What makes a better minibinder for the antitoxin HicB?

The target is HicB from Kineosporia, the antitoxin of a bacterial toxin-antitoxin pair, and the sequence used here may be just one domain of it.

Target: MTSVDVTVEVSAQREGKWWVLRMADGVTQAKSLGDVDEMVRDYVSLMRDVPAERVRVDLVSIDPGSGMAVQVEGAKRAQEEAEQAQKVAARAIRDTAKALKQSGLAGLEVARVLGVSPQRVSQLIKKDA

Starting binder, 70 residues: SRRRIPVLYERPVPDEENGEPRPVKIYIRARSPSDIEDVKEQLAALIKSGIITEEEAEEILKLVLALLRQ

Backbone model:
Amino acid sequence: MTSVDVTVEVSAQREGKWWVLRMADGVTQAKSLGDVDEMVRDYVSLMRDVPAERVRVDLVSIDPGSGMAVQVEGAKRAQEEAEQAQKVAARAIRDTAKALKQSGLAGLEVARVLGVSPQRVSQLIKKDA
Amino acid sequence: SRRRIPVLYERPVPDEENGEPRPVKIYIRARSPSDIEDVKEQLAALIKSGIITEEEAEEILKLVLALLRQ
Repeated sequence: MTSVDVTVEVSAQREGKWWVLRMADGVTQAKSLGDVDEMVRDYVSLMRDVPAERVRVDLVSIDPGSGMAVQVEGAKRAQEEAEQAQKVAARAIRDTAKALKQSGLAGLEVARVLGVSPQRVSQLIKKDA
Repeated sequence: SRRRIPVLYERPVPDEENGEPRPVKIYIRARSPSDIEDVKEQLAALIKSGIITEEEAEEILKLVLALLRQ
């Protein structure tokens, strides 16, 4: 008895009120993205005579229409860059707070130099365990 | 009815080396005649997407109606 794990790549494109779902050998549609797995599994199980639960659906592209795919990708990239910059800044502020304290400044003096609250300084320095 | 009838349409005649990578199967489900407006909307989306022609959409709609009559 052998299980078959079939993976199907699907591209979804919005057209009107429907998501058009393209696969290598056929097309189906879903009213919402939440229905994509069911529709594709139903189609593939019929075409390949496999149980639907053994079909993995890989939604590799989602085009919301109106030329928005590039704009969506650009927004995601900008968000990722902002998140990375925040991580770098947090590390830099923590390291600087520790260095200022080590040089002899009191916590309130560190807060004033860095432009953060004294409570924030305590948190930054405490994490050195 | 809770049961959805699978409707599969295949393009009529592939030549063995004809051209384009194109979908060969169009899959639609319908439960009852009350779904016909949804089916028409789906077919319109396929026409606008360039996947089927208006003539193919008419053939598919006739197939759906015939299967629902059973």

The site spans a target helix, running through Glu38, Asp42, Tyr43, Leu46 and Met47, and neighbouring strands bearing Glu15, Trp18, Val20, Arg22, Val27 and Gln29. The binder's second strand pairs with the target's backbone at Val27, while its first helix lies across the target's strands. Every structure and outcome here comes from a prediction model, and none is a binding measurement.

Each step makes two swaps in the binder and is compared with the best design so far. Swaps carry forward only where stated.

Step 1. What does L8E+E41L do, on the binder's first strand and first helix? Prediction: the pair is very harmful. Binder Leu8 packs against target Met47, whereas glutamate finds no steady partner. Binder Glu41 hydrogen-bonds to target Trp18, which leucine can only graze. A charge replaces a hydrophobic contact and a hydrophobic group replaces a polar one, so either swap could be responsible.

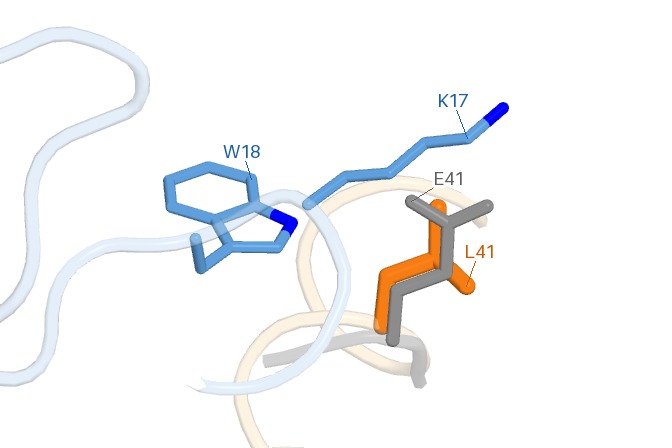
E41L beside target Lys17 and Trp18, with the old side chain gray, the new one orange and target residues blue. Throughout, dashed lines are the polar contacts of just the one model drawn; the text counts only contacts that most of the models share.

Step 2. How does K25F+S49L fare, on the second strand and first helix? Prediction: this is helpful. Binder Phe25 keeps the lysine's packing on target Tyr43 and Met47 and adds a backbone hydrogen bond to target Asp25. Binder Leu49 gives up serine's hydrogen bond to target Arg22 but rests on target Gln13, Glu15 and Val20. Both plausibly cover nonpolar surface better, though their shares cannot be separated. Both carry forward into the new best design so far.

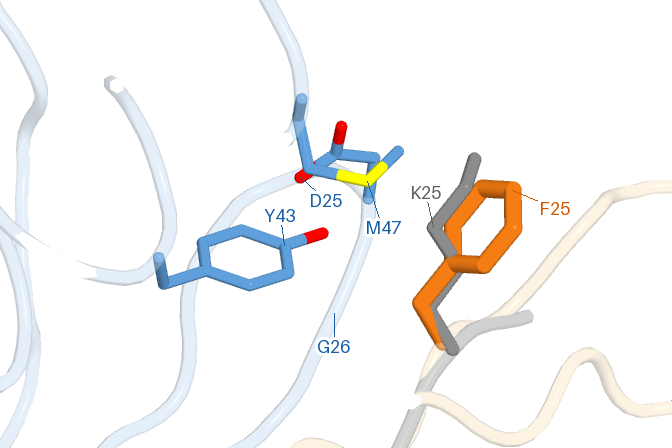
K25F with target Asp25, Gly26, Tyr43 and Met47.

Step 3. What about I26V+Y27V, side by side on the second strand? Prediction: harmless, with no real change. Binder Tyr27 reaches target Thr28, Met39, Asp42, Tyr43 and Leu46, and hydrogen-bonds to Asp42. Valine retains the backbone bonds but packs only on target Tyr43 and Leu46. Binder Val26 touches target Val27 just as isoleucine does. Much of the tyrosine's reach seems dispensable, perhaps because valine suits a strand and still covers the hydrophobic spot.

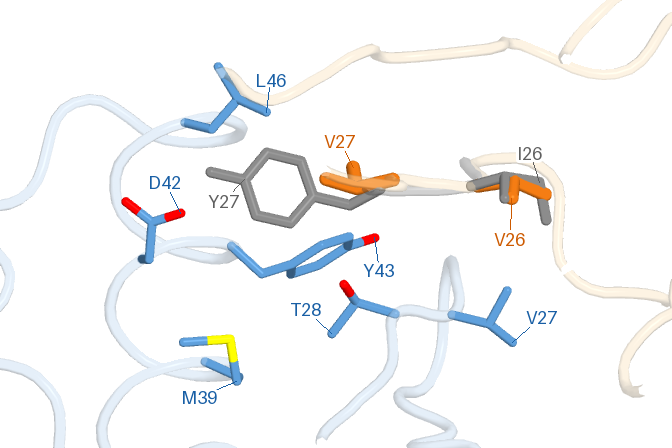
Y27V and I26V with target Val27, Thr28, Met39, Asp42, Tyr43 and Leu46.

Step 4. What follows from R29P+L49S? Prediction: a harmful result. Binder Arg29, on the second strand, forms salt bridges with target Glu38 and Asp42, while proline keeps only the contact with target Met39. Proline also lacks a backbone NH and often fits strands poorly. Binder Ser49 recovers its bond to target Arg22 but surrenders leucine's packing, which may add to the cost.

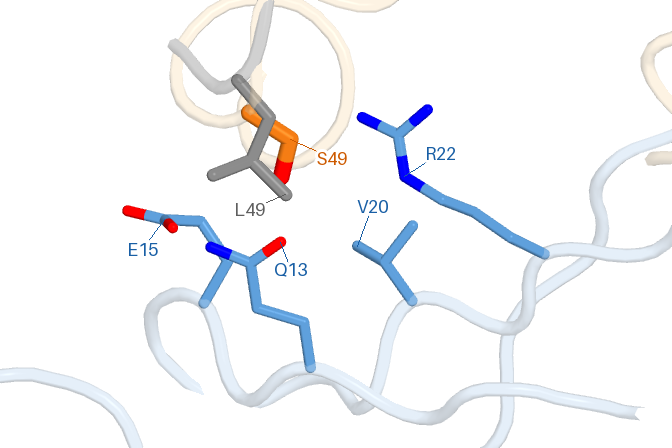
L49S with target Gln13, Glu15, Val20 and Arg22.

Step 5. How does the helix respond to E41M+L49R? Prediction: the swaps are harmful together. Binder Arg49 gains a salt bridge to target Glu15 and a hydrogen bond to target Gln13. However, it loses leucine's contact with target Val20 and brings positive charge close to target Arg22, which may offset those gains. Binder Met41 cannot replace glutamate's hydrogen bond to target Trp18.

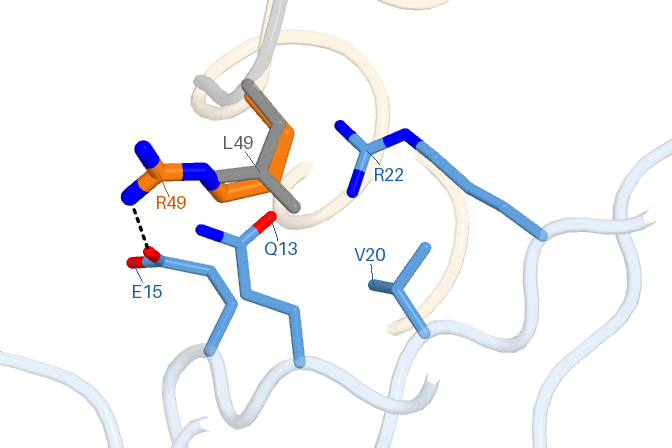
L49R with target Gln13, Glu15, Val20 and Arg22.

Step 6. Where does Y27S+E41V lead? Prediction: to a very harmful change. Binder Ser27 preserves the backbone bonds, but its packing shrinks to target Tyr43 alone. Unlike the valine in step 3, it misses target Leu46 and offers little nonpolar surface. Binder Val41 loses the bond to target Trp18 and, being branched near the backbone, is generally a poor helix former.

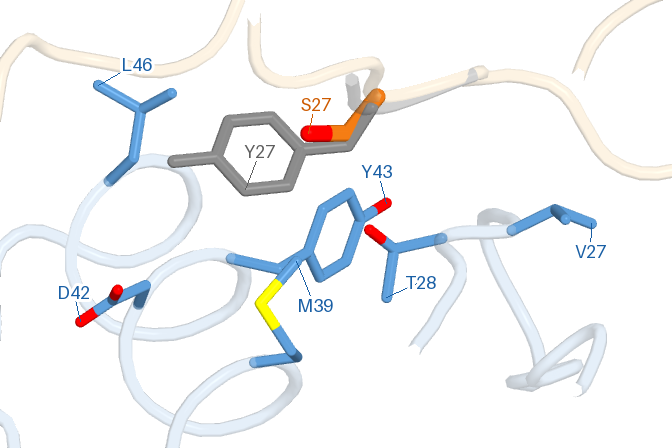
Y27S with target Val27, Thr28, Met39, Asp42, Tyr43 and Leu46.

Step 7. What happens with R29M+A30V, both on the second strand? Prediction: the combination is helpful. Binder Met29 abandons both of arginine's salt bridges and only brushes target Met39 and Asp42, while position 30 has no steady target contact before or after. Binder Gln42 gains a hydrogen bond involving the backbone with target Gln29, but binder Tyr27 loses its bond to target Asp42. These contacts do not explain the gain well, and valine may simply steady the strand. Both swaps join the best design so far.

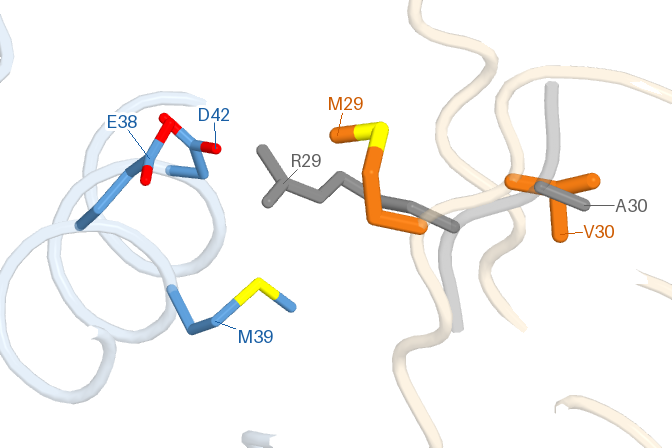
R29M and A30V with target Glu38, Met39 and Asp42.

Step 8. What is the effect of L8S+L46M? Prediction: it is strongly harmful. Binder Leu8 by now packs on both target Tyr43 and Met47, and serine holds neither. On the helix, binder Leu46 sits against target Val20 and Gln29, whereas methionine merely skims target Val27 and Gln29. The salt bridge from binder Asp38 to target Lys31 also disappears. Looser packing on both sides of the site is a likely cause.

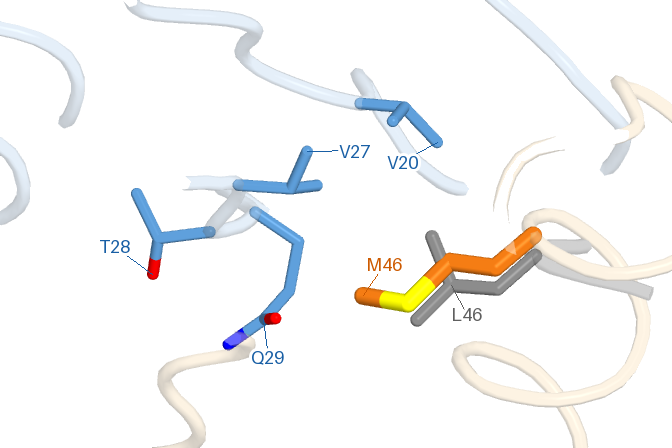
L46M with target Val20, Val27, Thr28 and Gln29.

Step 9. How does P6G+E41D turn out? Prediction: harmful. Binder Asp41 has glutamate's charge but is one carbon shorter, and the hydrogen bond to target Trp18 is lost, suggesting that reach matters. On the first strand, binder Pro6 only lightly touches target Leu46. Glycine drops that contact and may also make the backbone too flexible.

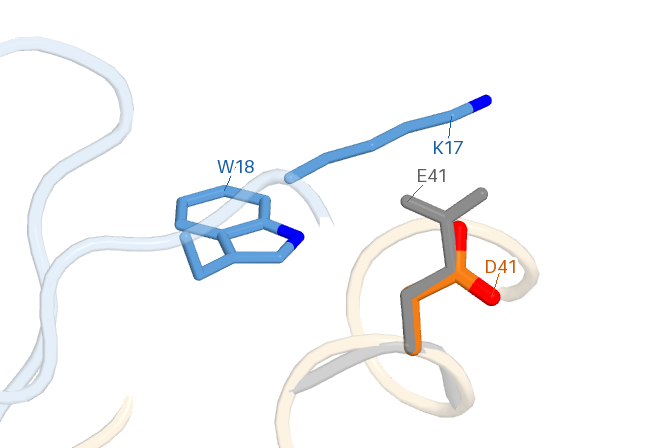
E41D with target Lys17 and Trp18.

Step 10. And R4A+E41K? Prediction: this pair is severely harmful. Binder Arg4, in a loop, makes salt bridges to target Glu38 and Asp42, and alanine removes both. With Arg29 already replaced, that acidic patch loses its remaining positive partner. Binder Lys41 cannot accept a hydrogen bond from target Trp18. New contacts from binder Pro23 and Val24 evidently fail to compensate.

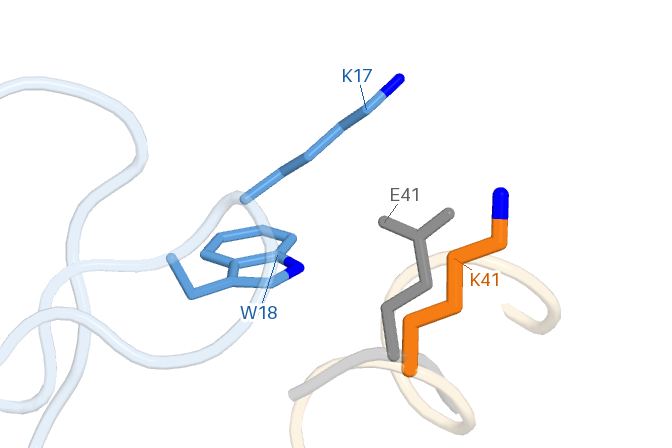
E41K with target Lys17 and Trp18.

Step 11. What comes of L8V+Y27H, one swap on each strand? Prediction: the design is about level, so the pair is harmless. Binder Val8 keeps target Met47 but lets go of Tyr43. Binder His27 retains the backbone bonds, packs on target Thr28 and Tyr43, and adds a hydrogen bond to Thr28. It no longer reaches target Met39, Asp42 or Leu46, though binder Pro6 now packs on the last. Smaller side chains seem acceptable when they remain hydrophobic or aromatic.

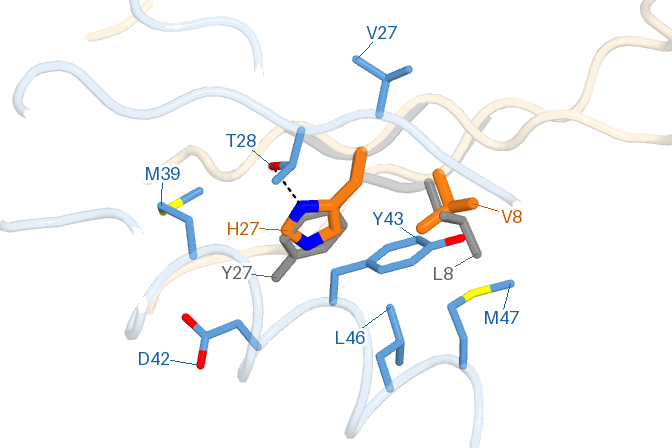
Y27H and L8V with target Val27, Thr28, Met39, Asp42, Tyr43, Leu46 and Met47.

Step 12. What does V24K+E41N bring? Prediction: a harmful shift. In the loop before the second strand, binder Val24 hardly meets target Asp25, while Lys24 makes a backbone hydrogen bond with it, and neighbouring residues gain packing. Yet binder Asn41 loses the bond to target Trp18. Asparagine can accept hydrogen bonds, but like aspartate it may be too short here.

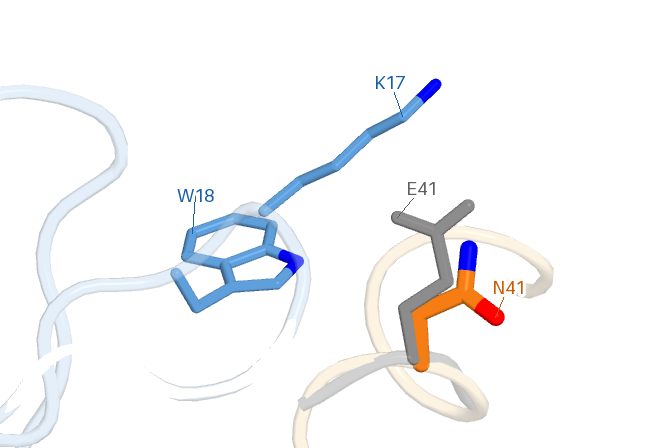
E41N with target Lys17 and Trp18.

Step 13. Does L8I+K48R change the picture? Prediction: it is harmless, making little difference. Binder Ile8 packs on target Leu46 in place of Tyr43 and Met47, so it stays on the same hydrophobic patch. On the helix, binder Arg48 reproduces lysine's packing and salt bridge with target Glu15. Each swap preserves its position's chemistry, which probably explains the tolerance.

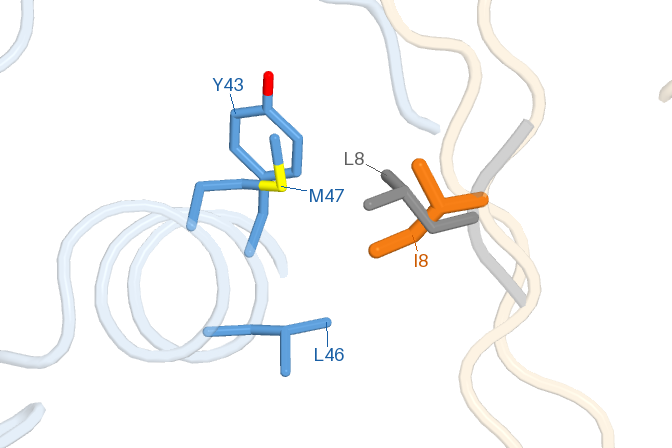
L8I with target Tyr43, Leu46 and Met47.

Step 14. How do two methionines, E41M+I51M, perform? Prediction: together they are harmful. Binder Met51, in the loop after the helix, keeps isoleucine's contacts with target Arg22 and Val27 and adds Val20. Binder Met41 packs on target Lys17 but gives up the bond to Trp18. Since position 51 loses no partners, position 41 is the likelier source of the cost.

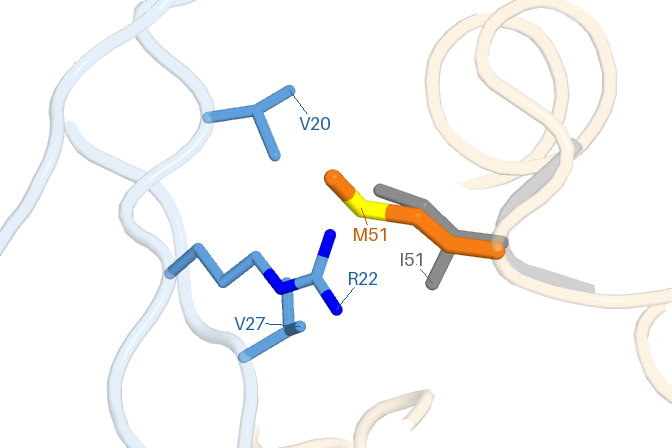
I51M with target Val20, Arg22 and Val27.

Step 15. What about E41K+L43S, both in the helix? Prediction: the outcome is harmful. Binder Lys41 again makes only glancing contact with target Trp18, where glutamate hydrogen-bonds. Binder position 43 has no steady target contact as leucine or serine, so any effect is probably on the binder's own fold. The drop is smaller than with the same lysine in step 10, hinting that losing binder Arg4 mattered there.

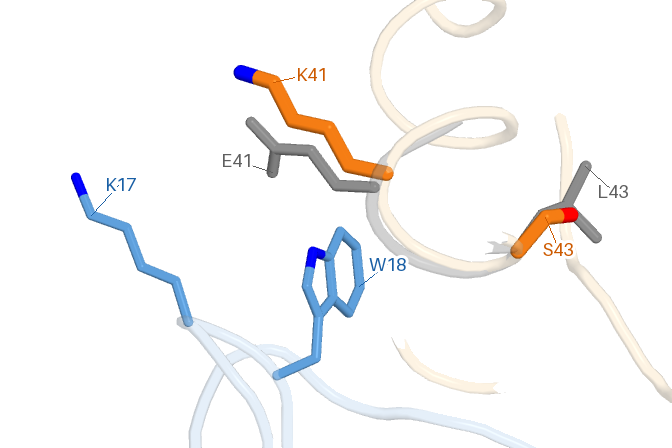
E41K and L43S with target Lys17 and Trp18.

Step 16. What results from P6A+Y27E? Prediction: this is highly harmful. Binder Glu27 hydrogen-bonds to target Thr28 and packs on target Thr28 and Tyr43, much as histidine does in step 11. The difference may be its negative charge, in a partly hydrophobic spot near target Asp42. Binder Ala6 loses proline's light touch on target Leu46, and the hydrogen bonds from binder Glu41 and Gln42 vanish too.

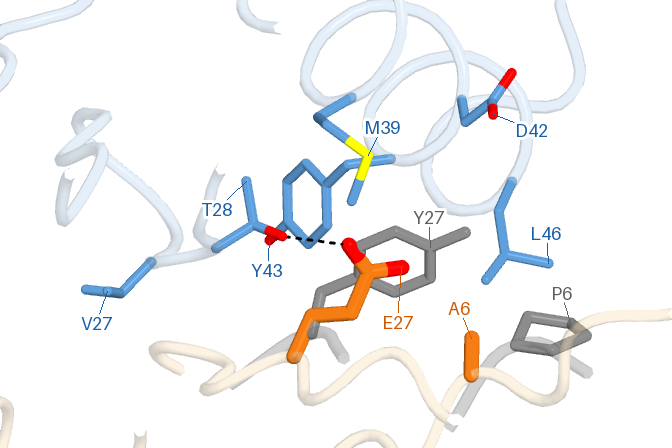
Y27E and P6A with target Val27, Thr28, Met39, Asp42, Tyr43 and Leu46.

Step 17. What do the larger side chains of A45H+I51W do? Prediction: they are harmless, with no clear gain. Binder His45 keeps alanine's contact with target Glu15, adds Trp18 and hydrogen-bonds to target Gln29. Binder Trp51 adds target Val20 to isoleucine's partners. Meanwhile, binder Leu46 loses target Val20 and Gln29, and binder Leu49 loses target Glu15. The added bulk seems largely to displace existing packing.

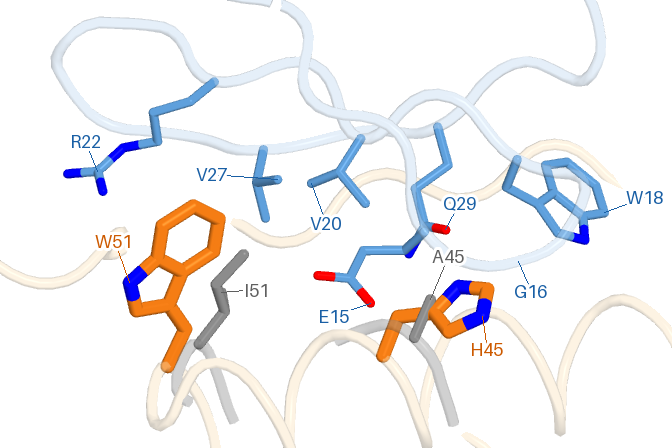
A45H and I51W with target Glu15, Gly16, Trp18, Val20, Arg22, Val27 and Gln29.

Step 18. How does F25D+L49F compare? Prediction: it comes out harmful. Binder Asp25 keeps the backbone bonds and hydrogen-bonds to target Tyr43, but loses phenylalanine's packing on target Met47. Binder Phe49 touches the same three target residues as leucine. That points tentatively to position 25, where a short, charged side chain covers the hydrophobic patch poorly.

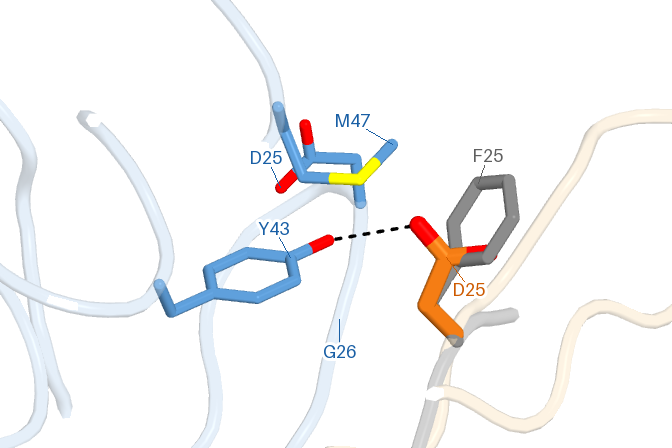
F25D with target Asp25, Gly26, Tyr43 and Met47.

Step 19. What is the verdict on E41A+L46F? Prediction: harmful on balance. Binder Phe46 retains leucine's packing on target Val20 and Gln29 and adds target Val27. Binder Ala41, however, cannot hydrogen-bond to target Trp18, and the salt bridge from binder Asp38 to target Lys31 is lost. The extra packing apparently does not make up for these polar contacts.

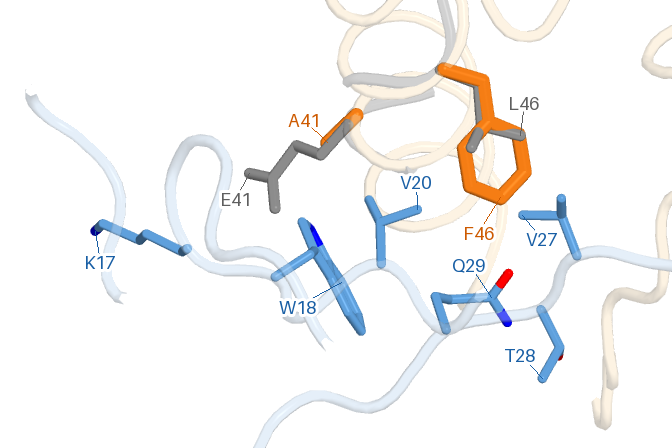
L46F and E41A with target Lys17, Trp18, Val20, Val27, Thr28 and Gln29.

The best design overall comes from step 7 and carries K25F+R29M+A30V+S49L. It is predicted to improve on the start, and its interface is modelled with confidence.

Final binder: SRRRIPVLYERPVPDEENGEPRPVFIYIMVRSPSDIEDVKEQLAALIKLGIITEEEAEEILKLVLALLRQ

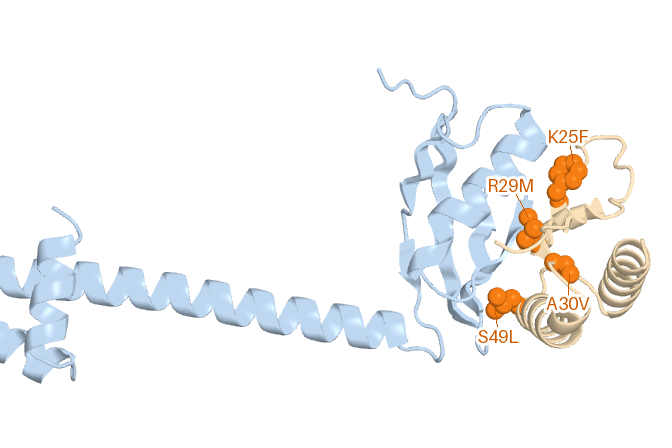
The final complex, with the target pale blue, the binder pale orange and side chains that differ from the start as orange spheres.

So what does this target want? The predictions favor a binder strand paired with the target's backbone at Asp25 and Val27, with hydrophobic side chains covering target Tyr43, Leu46 and Met47. That means phenylalanine at binder position 25, leucine, isoleucine or valine at 8, and tyrosine at 27, where valine and histidine are also tolerated. Designs with acidic residues at any of these positions, or serine at 8 or 27, all fare worse.

Along the binder's helix, the predictions favor leucine at 46 and 49 over target Val20, followed by a hydrophobic residue at 51. Extra bulk at 45 and 51 brings no net gain, and serine or arginine at 49 looks best avoided.

Among polar contacts, the predictions most consistently favor binder Glu41 bonding to target Trp18. Every replacement tried loses that bond and accompanies a worse design, although always alongside another swap. They also favor keeping binder Arg4 opposite target Glu38 and Asp42, and are compatible with lysine or arginine at 48 opposite target Glu15. The salt bridges from binder position 29 appear dispensable, with methionine there and valine at 30 favored as a pair.